Minibinder substitutions against a Cellulosimicrobium toll-interleukin receptor

The binder covered a helical face and a neighbouring loop on the toll-interleukin receptor from Cellulosimicrobium. Leucine, phenylalanine and proline gave this surface a nonpolar centre, bordered by acidic side chains and an arginine. Nothing was tested at the bench: the structures and all effects on binding were computed predictions.

Target sequence, possibly a single domain: MQLYYTADELRRVGGLRAGAAESKMLQESFQGRYRTAFDIFLSHSSLDAAVIYGLKRLLEGQGLSVYVDWVNDPELDRSRVSAATAERLRVRMTASHSLVYATSRAASQSRWMPWELGYFDGKRGPDKVAVCPIEDGSDSKGQEYLDLYRKVEKSSLGGAPIVSNRMRTSSTTLRSFARAA

Starting minibinder, 67 residues: SEQEERFEARLIEVGLRAMRLIRSGKISQAEFQRIFGRIFDTNDRIKAGAPDEEIERLIEELERELQ

In silico complex, binder last:
């Protein structure tokens, strides 16, 4: 049984090729740049636009608002470390209730992801963080420090995404995780 | 409207072109941010009902700059 979402499943959820997904998120940015509060800050690795769009759609399908840099800050230069970029990301994380850390085993982290994780955990605590592993067919091991956080998993019955603790002894729906007091 | 949709589609294409240019290093970060500022300002003017002639001129200027 596949515990985690695959890149191909997320592409199918989005229903768009990478170029079309990029175009769609830019179209959404015309309104998305005005949003100031989010249920989820989506921190993501170097995944393609079709996968990120699919993940965005999956999360929004739970009735949740999601910060996605390509939609809510399309002009933000994340390729460099700068005080202005850090301040913008701090504002967005402060306006977000929870953080989802989306990465695949093969994809490298962006230079901002470890900092985003540390900032958010320090500000809101580890219970507001969930890791969303994305399977891409690699046998590589994930990053060990990510094992400290709850994980986004597929429901075994094909229902809403769930969030499970490290020992997998308890779970909640993704919606409940993202909205929890 | 159908005309607003056509204007928006052209703005999206300009934005996608700017994204390709910054990724390939052909424009600076300052240029990229200014282009997106103009894209968003033009879209705001469309939503506010600015004359089609004004919107056409603004979009044409962006399209020429990114050729």
């Amino acid at each position: 049984m596949q515990l985690y979402y695959t890149a191909d499943e997320l592409r199918r959820v989005g229903g768009l090729r990478a170029g079309a997904a990029e175009s769609k998120m830019l179209q959404e940015s015309f309104q998305g740049r005005y949003r100031t509060a989010f249920d989820i800050f989506l921190s993501h690795s170097s995944l393609d636009a079709a996968v990120i769009y699919g993940l965005k759609r999956l999360l929004e399908g739970q009735g949740l608002s999601v910060y996605v840099d390509w939609v809510n800050d399309p002009e933000l230069d994340r390729s460099r470390v700068s005080a202005a970029t850090a301040e913008r990301l701090r504002v967005r994380m402060t306006a977000s209730h929870s953080l989802v850390y989306a990465t695949s085993r093969a994809a490298s982290q962006s230079r901002w992801m470890p900092w985003e994780l540390g900032y958010f955990d320090g500000k809101r605590g580890p219970d507001k963080v969930a890791v969303c592993p994305i399977e891409d067919g690699s046998d590589s091991k994930g990053q060990e420090y990510l094992d400290l956080y709850r994980k986004v998993e597929k429901s075994s019955l094909g229902g809403a995404p769930i969030v499970s603790n490290r020992m997998r002894t308890s779970s909640t729906t993704l919606r409940s995780f993202a909205r929890a007091a | 409207s159908e005309q607003e949709e056509r204007f928006e589609a052209r703005l999206i294409e300009v934005g996608l072109r700017a994204m390709r240019l910054i990724r390939s290093g052909k424009i600076s970060q300052a240029e990229f941010q200014r282009i997106f500022g103009r894209i968003f300002d033009t879209n705001d003017r469309i939503k506010a009902g600015a004359p089609d002639e004004e919107i056409e001129r603004l979009i044409e200027e962006l399209e020429r700059e990114l050729q």

On the binder's first helix, I12 and L16 lay along the target helix between E22 and F30, M19 touched target E22, and R23 formed a salt bridge with it. On the second helix, F36 met target L26, P74 and E75, F40 met target F30, R33 and P74, and I39 and N43 also rested on F30. At the edges, binder Q29 and F32 reached target D77 and E75 respectively, while binder D44 engaged target R33 and Y34. Each variant was made from the baseline, the best design up to that point.

F36T+F40M, both on the second helix, made a much poorer predicted binder than the start. The variant could not be placed reliably on the target. Both phenylalanines had spanned the target's helix and loop, so lost aromatic packing was a likely cause, though neither substitution could be blamed alone.

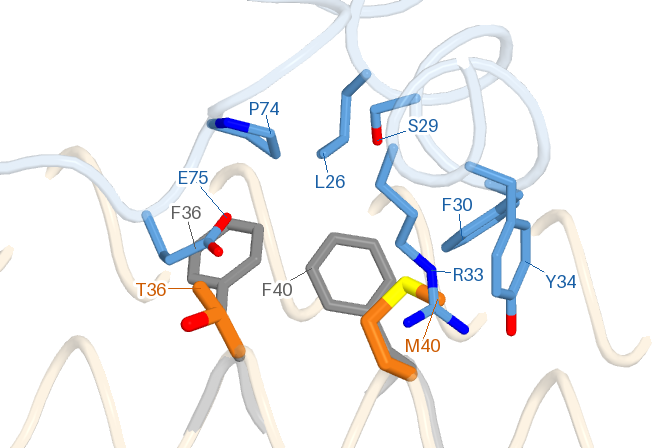
F36T+F40M laid onto the earlier design's pose, with old side chains in gray, new ones in orange, and target residues including L26, F30 and P74 in blue. These views use one predicted model apiece and draw its polar contacts as dashes; the discussion ignores those that don't recur across predictions.

F40S came out far behind in the prediction. With a small polar serine replacing the ring against target F30, R33 and P74, no dependable pose emerged. This single substitution suggested that binder F40 was a nonpolar anchor.

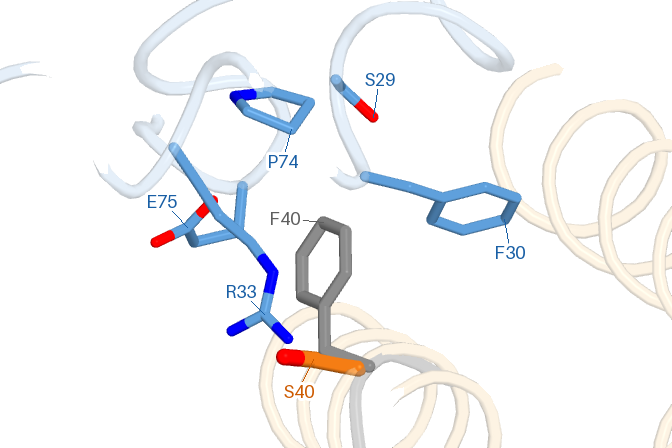
F40S laid onto the earlier design's pose, with target F30, R33 and P74.

I12V, on the first helix, gave a predicted gain and became the baseline. Valine, one carbon smaller, touched target S23, Q27 and F30 just as isoleucine had. It may have fitted more easily against the target helix, but the contacts did not explain the gain.

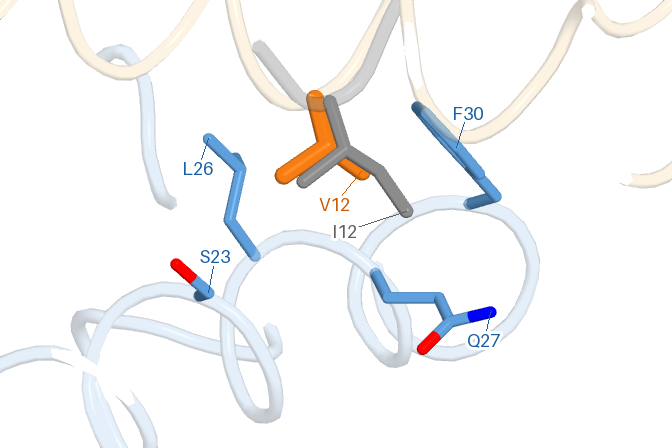
I12V with target S23, L26, Q27 and F30.

With M19R+F36Y, the modelled interaction got much stronger, and both substitutions joined V12 in the baseline. Binder M19, which by then lay against target L26, gave way to an arginine that formed a salt bridge with the acidic target E22. Tyrosine kept the phenylalanine's contacts with target L26, P74 and E75. The new charge pair was a plausible contributor, but this variant did not separate the two changes.

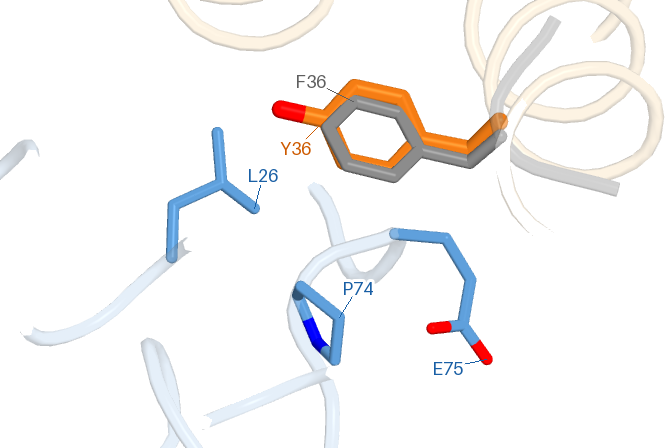
F36Y with target L26, P74 and E75.

The predicted effect of E8D+F32D was strongly negative. Binder E8 had leaned on target F30, and binder F32 on target E75, whereas the variant had no trustworthy placement. The shorter D8 may have lacked reach, and D32 may have been repelled by the acidic loop.

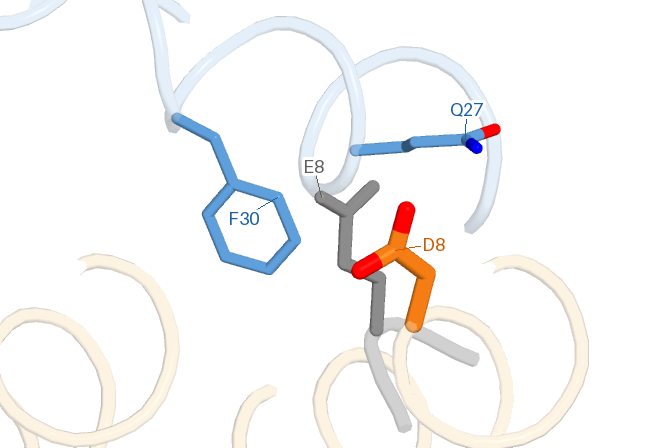
E8D with target Q27 and F30.

L16K+F32W brought a large predicted loss. Binder L16 had covered target E22, S23 and L26, but lysine kept only S23, to which it hydrogen-bonded. Tryptophan traded the contact with target E75 for a hydrogen bond to the P74 backbone. Binder Q33 picked up E75, but binder V12 and I22 lost target L26 and D77 respectively, and the binder D44 salt bridge to R33 broke. A charge at a largely nonpolar site, a bulkier ring, or both may have shifted the interface.

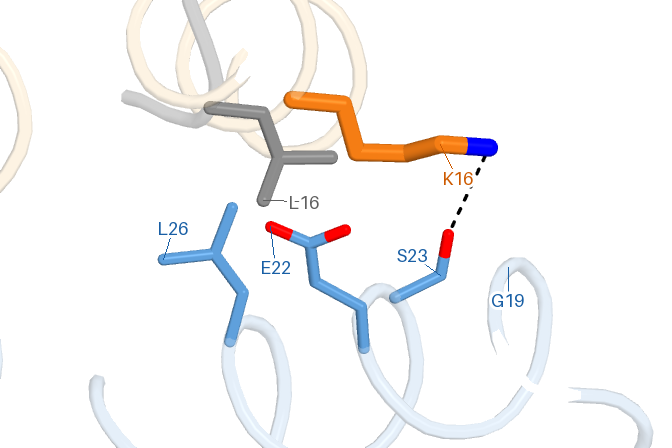
L16K with target G19, E22, S23 and L26.

E8W+F40V was a far poorer predicted binder than the baseline. Binder position 8 moved from target F30 to Q27, and V40 only grazed target F30, R33 and Y34. Binder V12 also lost F30, and binder R19 lost its salt bridge, although new contacts formed with target W70 and E75. Poorer coverage of F30 was a reasonable explanation, to which either substitution could have contributed.

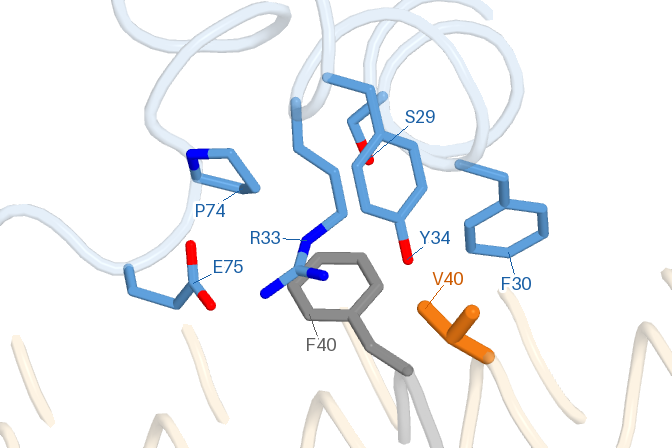
F40V with target F30, R33, Y34 and P74.

V12I+F40W made the modelled interaction much weaker. Isoleucine retained valine's partners, now including target L26, and tryptophan kept target F30, R33 and P74 while adding E75. These contacts did not account for the loss. Because the variant also undid the favorable I12V, the cost of tryptophan itself remained uncertain.

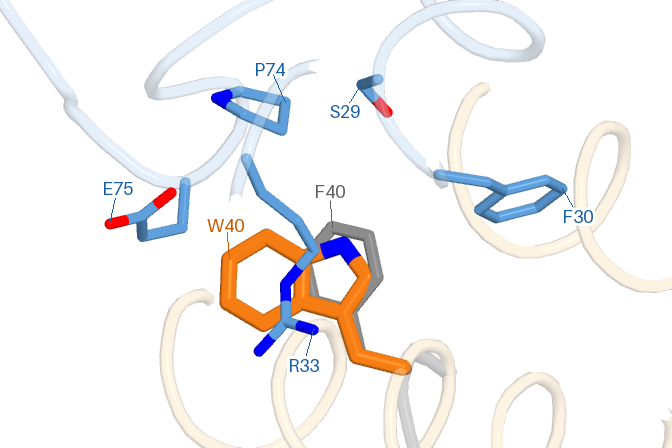
F40W with target F30, R33, P74 and E75.

F32V+Y36F came out about level in the prediction and was not carried forward. Valine only brushed target E75, while F36 held the same partners as tyrosine. Binder R19 exchanged its salt bridge with target E22 for a hydrogen bond to the target P74 backbone. In this combination, neither the ring at 32 nor the hydroxyl at 36 seemed essential.

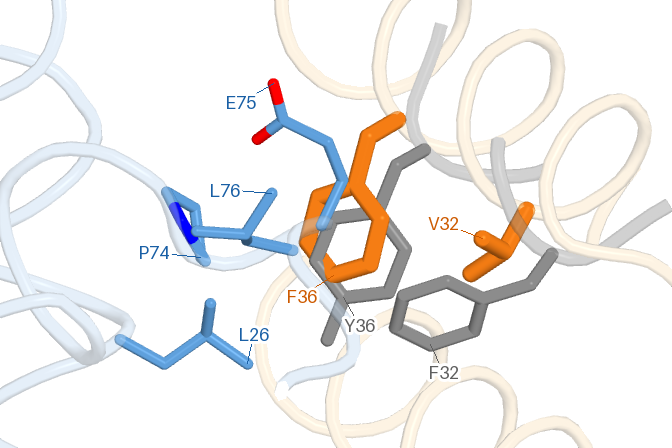
F32V+Y36F with target L26, P74, E75 and L76.

R19Q had a strongly negative predicted effect. Glutamine made only a glancing contact with target P74, and target E22 lost its salt bridges to both binder R19 and R23. Since the preceding variant had tolerated losing the R19 bridge, the arginine's value may have lain more broadly in holding this part of the helix near the acidic surface.

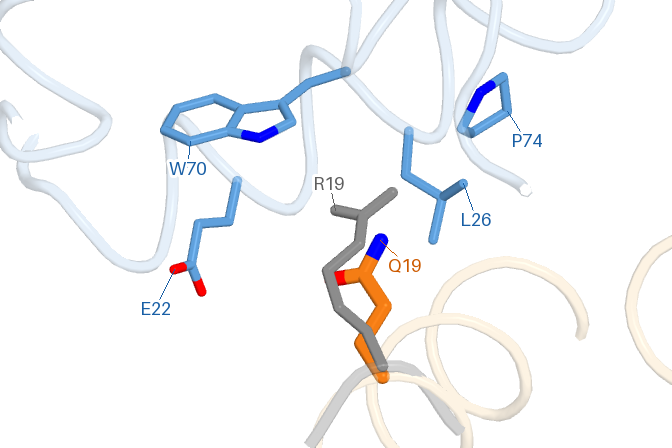
R19Q with target E22, L26, W70 and P74.

D44G left predicted binding about the same, and the baseline kept its aspartate. Glycine gave up the salt bridge to target R33 and the hydrogen bond to target Y34, with no lasting contact in their place. Polar pairs at an interface edge compete with water, which may explain why they added so little.

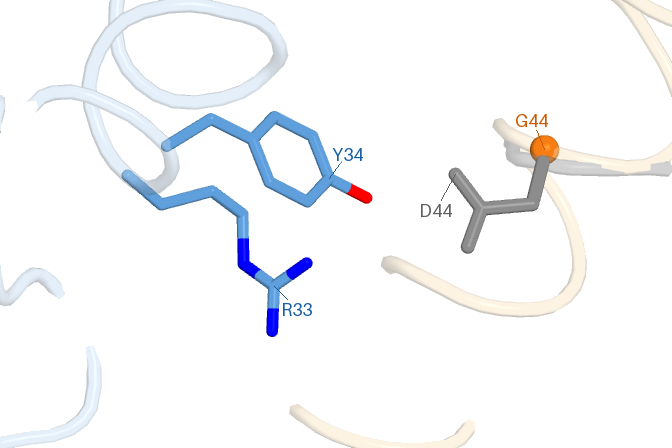
D44G with target R33 and Y34.

For Q29R, the predicted effect was roughly neutral, so the baseline stood. Binder Q29 had by then only skimmed target D77 and R80. Arginine pressed against both and formed a salt bridge with D77, but repulsion from the nearby R80 may have cancelled the benefit.

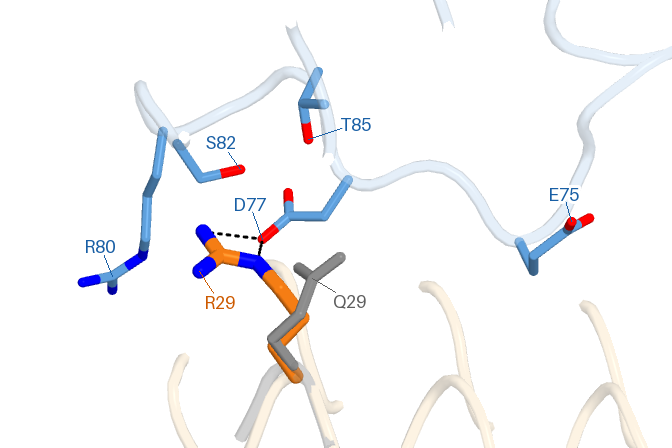
Q29R with target E75, D77 and R80.

Y36E fell far behind in the prediction. Glutamate lost target L26 and scarcely reached P74 and E75. Binder E8 and I22 also lost target F30 and D77 respectively, and the R19 salt bridge disappeared. Removing a ring from a nonpolar site while placing an acid beside target E75 probably explained the result.

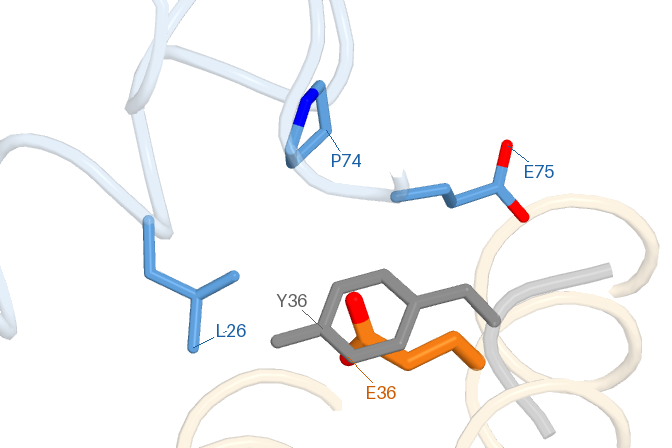
Y36E with target L26, P74 and E75.

With L16I, the modelled interaction was essentially unchanged, and leucine was retained. Isoleucine covered the same target E22, S23 and L26, as might be expected of a nonpolar side chain of equal size. Binder I22 lost target D77 at no evident cost.

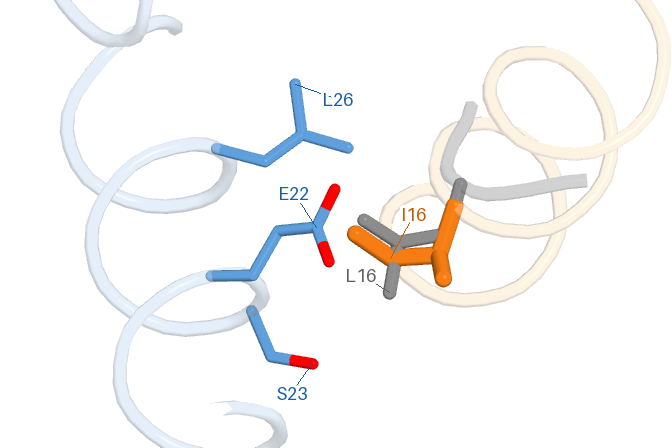
L16I with target E22, S23 and L26.

V12M+Q33N produced a large predicted loss. Binder V12 had nestled among target S23, L26, Q27 and F30, and binder Q33 had only a faint contact with target E75. The variant's position on the target was too uncertain to interpret. Crowding by the longer methionine would fit the earlier preference for valine over isoleucine, but a role for Q33N could not be excluded.

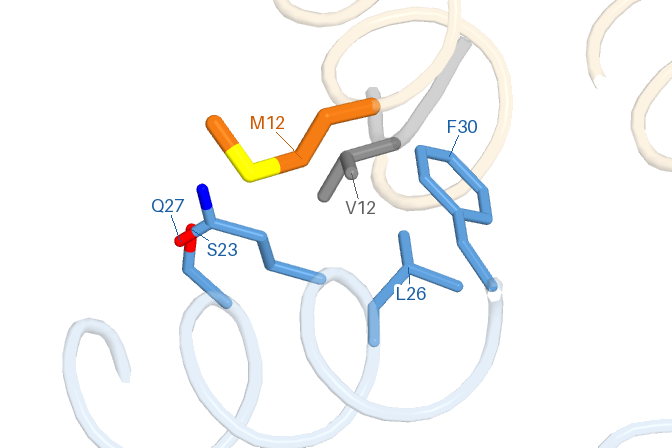
V12M with target S23, L26, Q27 and F30.

I22V+Q29M was a better predicted binder and became the baseline. On the first helix, V22 gave up isoleucine's contact with target D77. On the second, M29 settled against D77, which glutamine had hardly reached, and binder Q33 gained a hydrogen bond to the target E75 backbone. Together the substitutions may have seated the second helix better on the loop, though their separate shares were unknown.

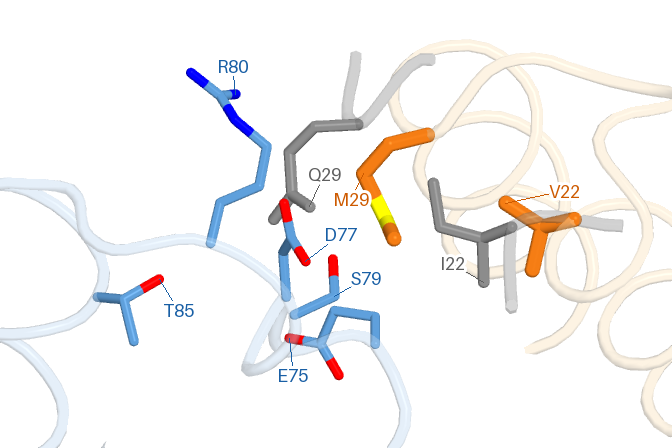
I22V+Q29M with target E75, D77, S79 and R80.

The best design overall carried I12V+M19R+I22V+Q29M+F36Y. It was a far better predicted binder than the start, and its interface was modelled with confidence.

Final sequence: SEQEERFEARLVEVGLRARRLVRSGKISMAEFQRIYGRIFDTNDRIKAGAPDEEIERLIEELERELQ

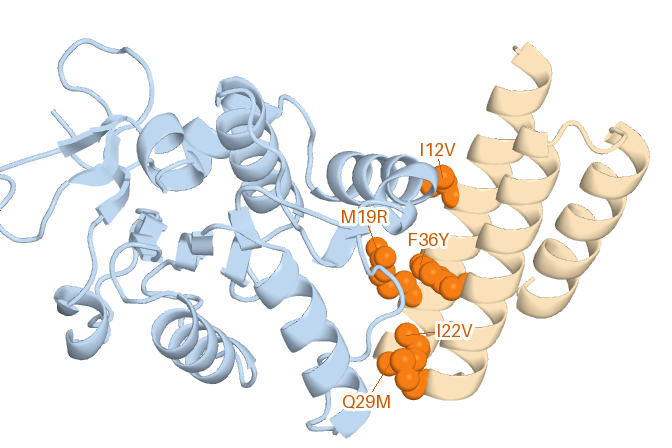
The whole final complex, with the target in pale blue, the binder in pale orange, and side chains that differ from the start as orange spheres.

The predictions favored aromatic rings at binder positions 36 and 40, covering target L26, F30 and P74. Tyrosine or phenylalanine served at 36, while every variant that replaced F40 fell far behind, although only serine was tried alone. Against the target helix, they favored a compact valine at binder position 12 and leucine or isoleucine at 16. Near target E22, they favored arginine at 19, alongside binder R23, which was never varied.

The edges allowed more freedom. Binder V22 with M29 was favored at the loop near target D77, whereas adding a salt bridge at 29 or removing one at 44 made little predicted difference. The clearest things to avoid were a small polar residue at 40, an acid at 36 and glutamine in place of R19. On the weaker evidence of paired substitutions, the predictions also discouraged a long side chain at 12, lysine at 16, an acid at 32 and replacement of binder E8.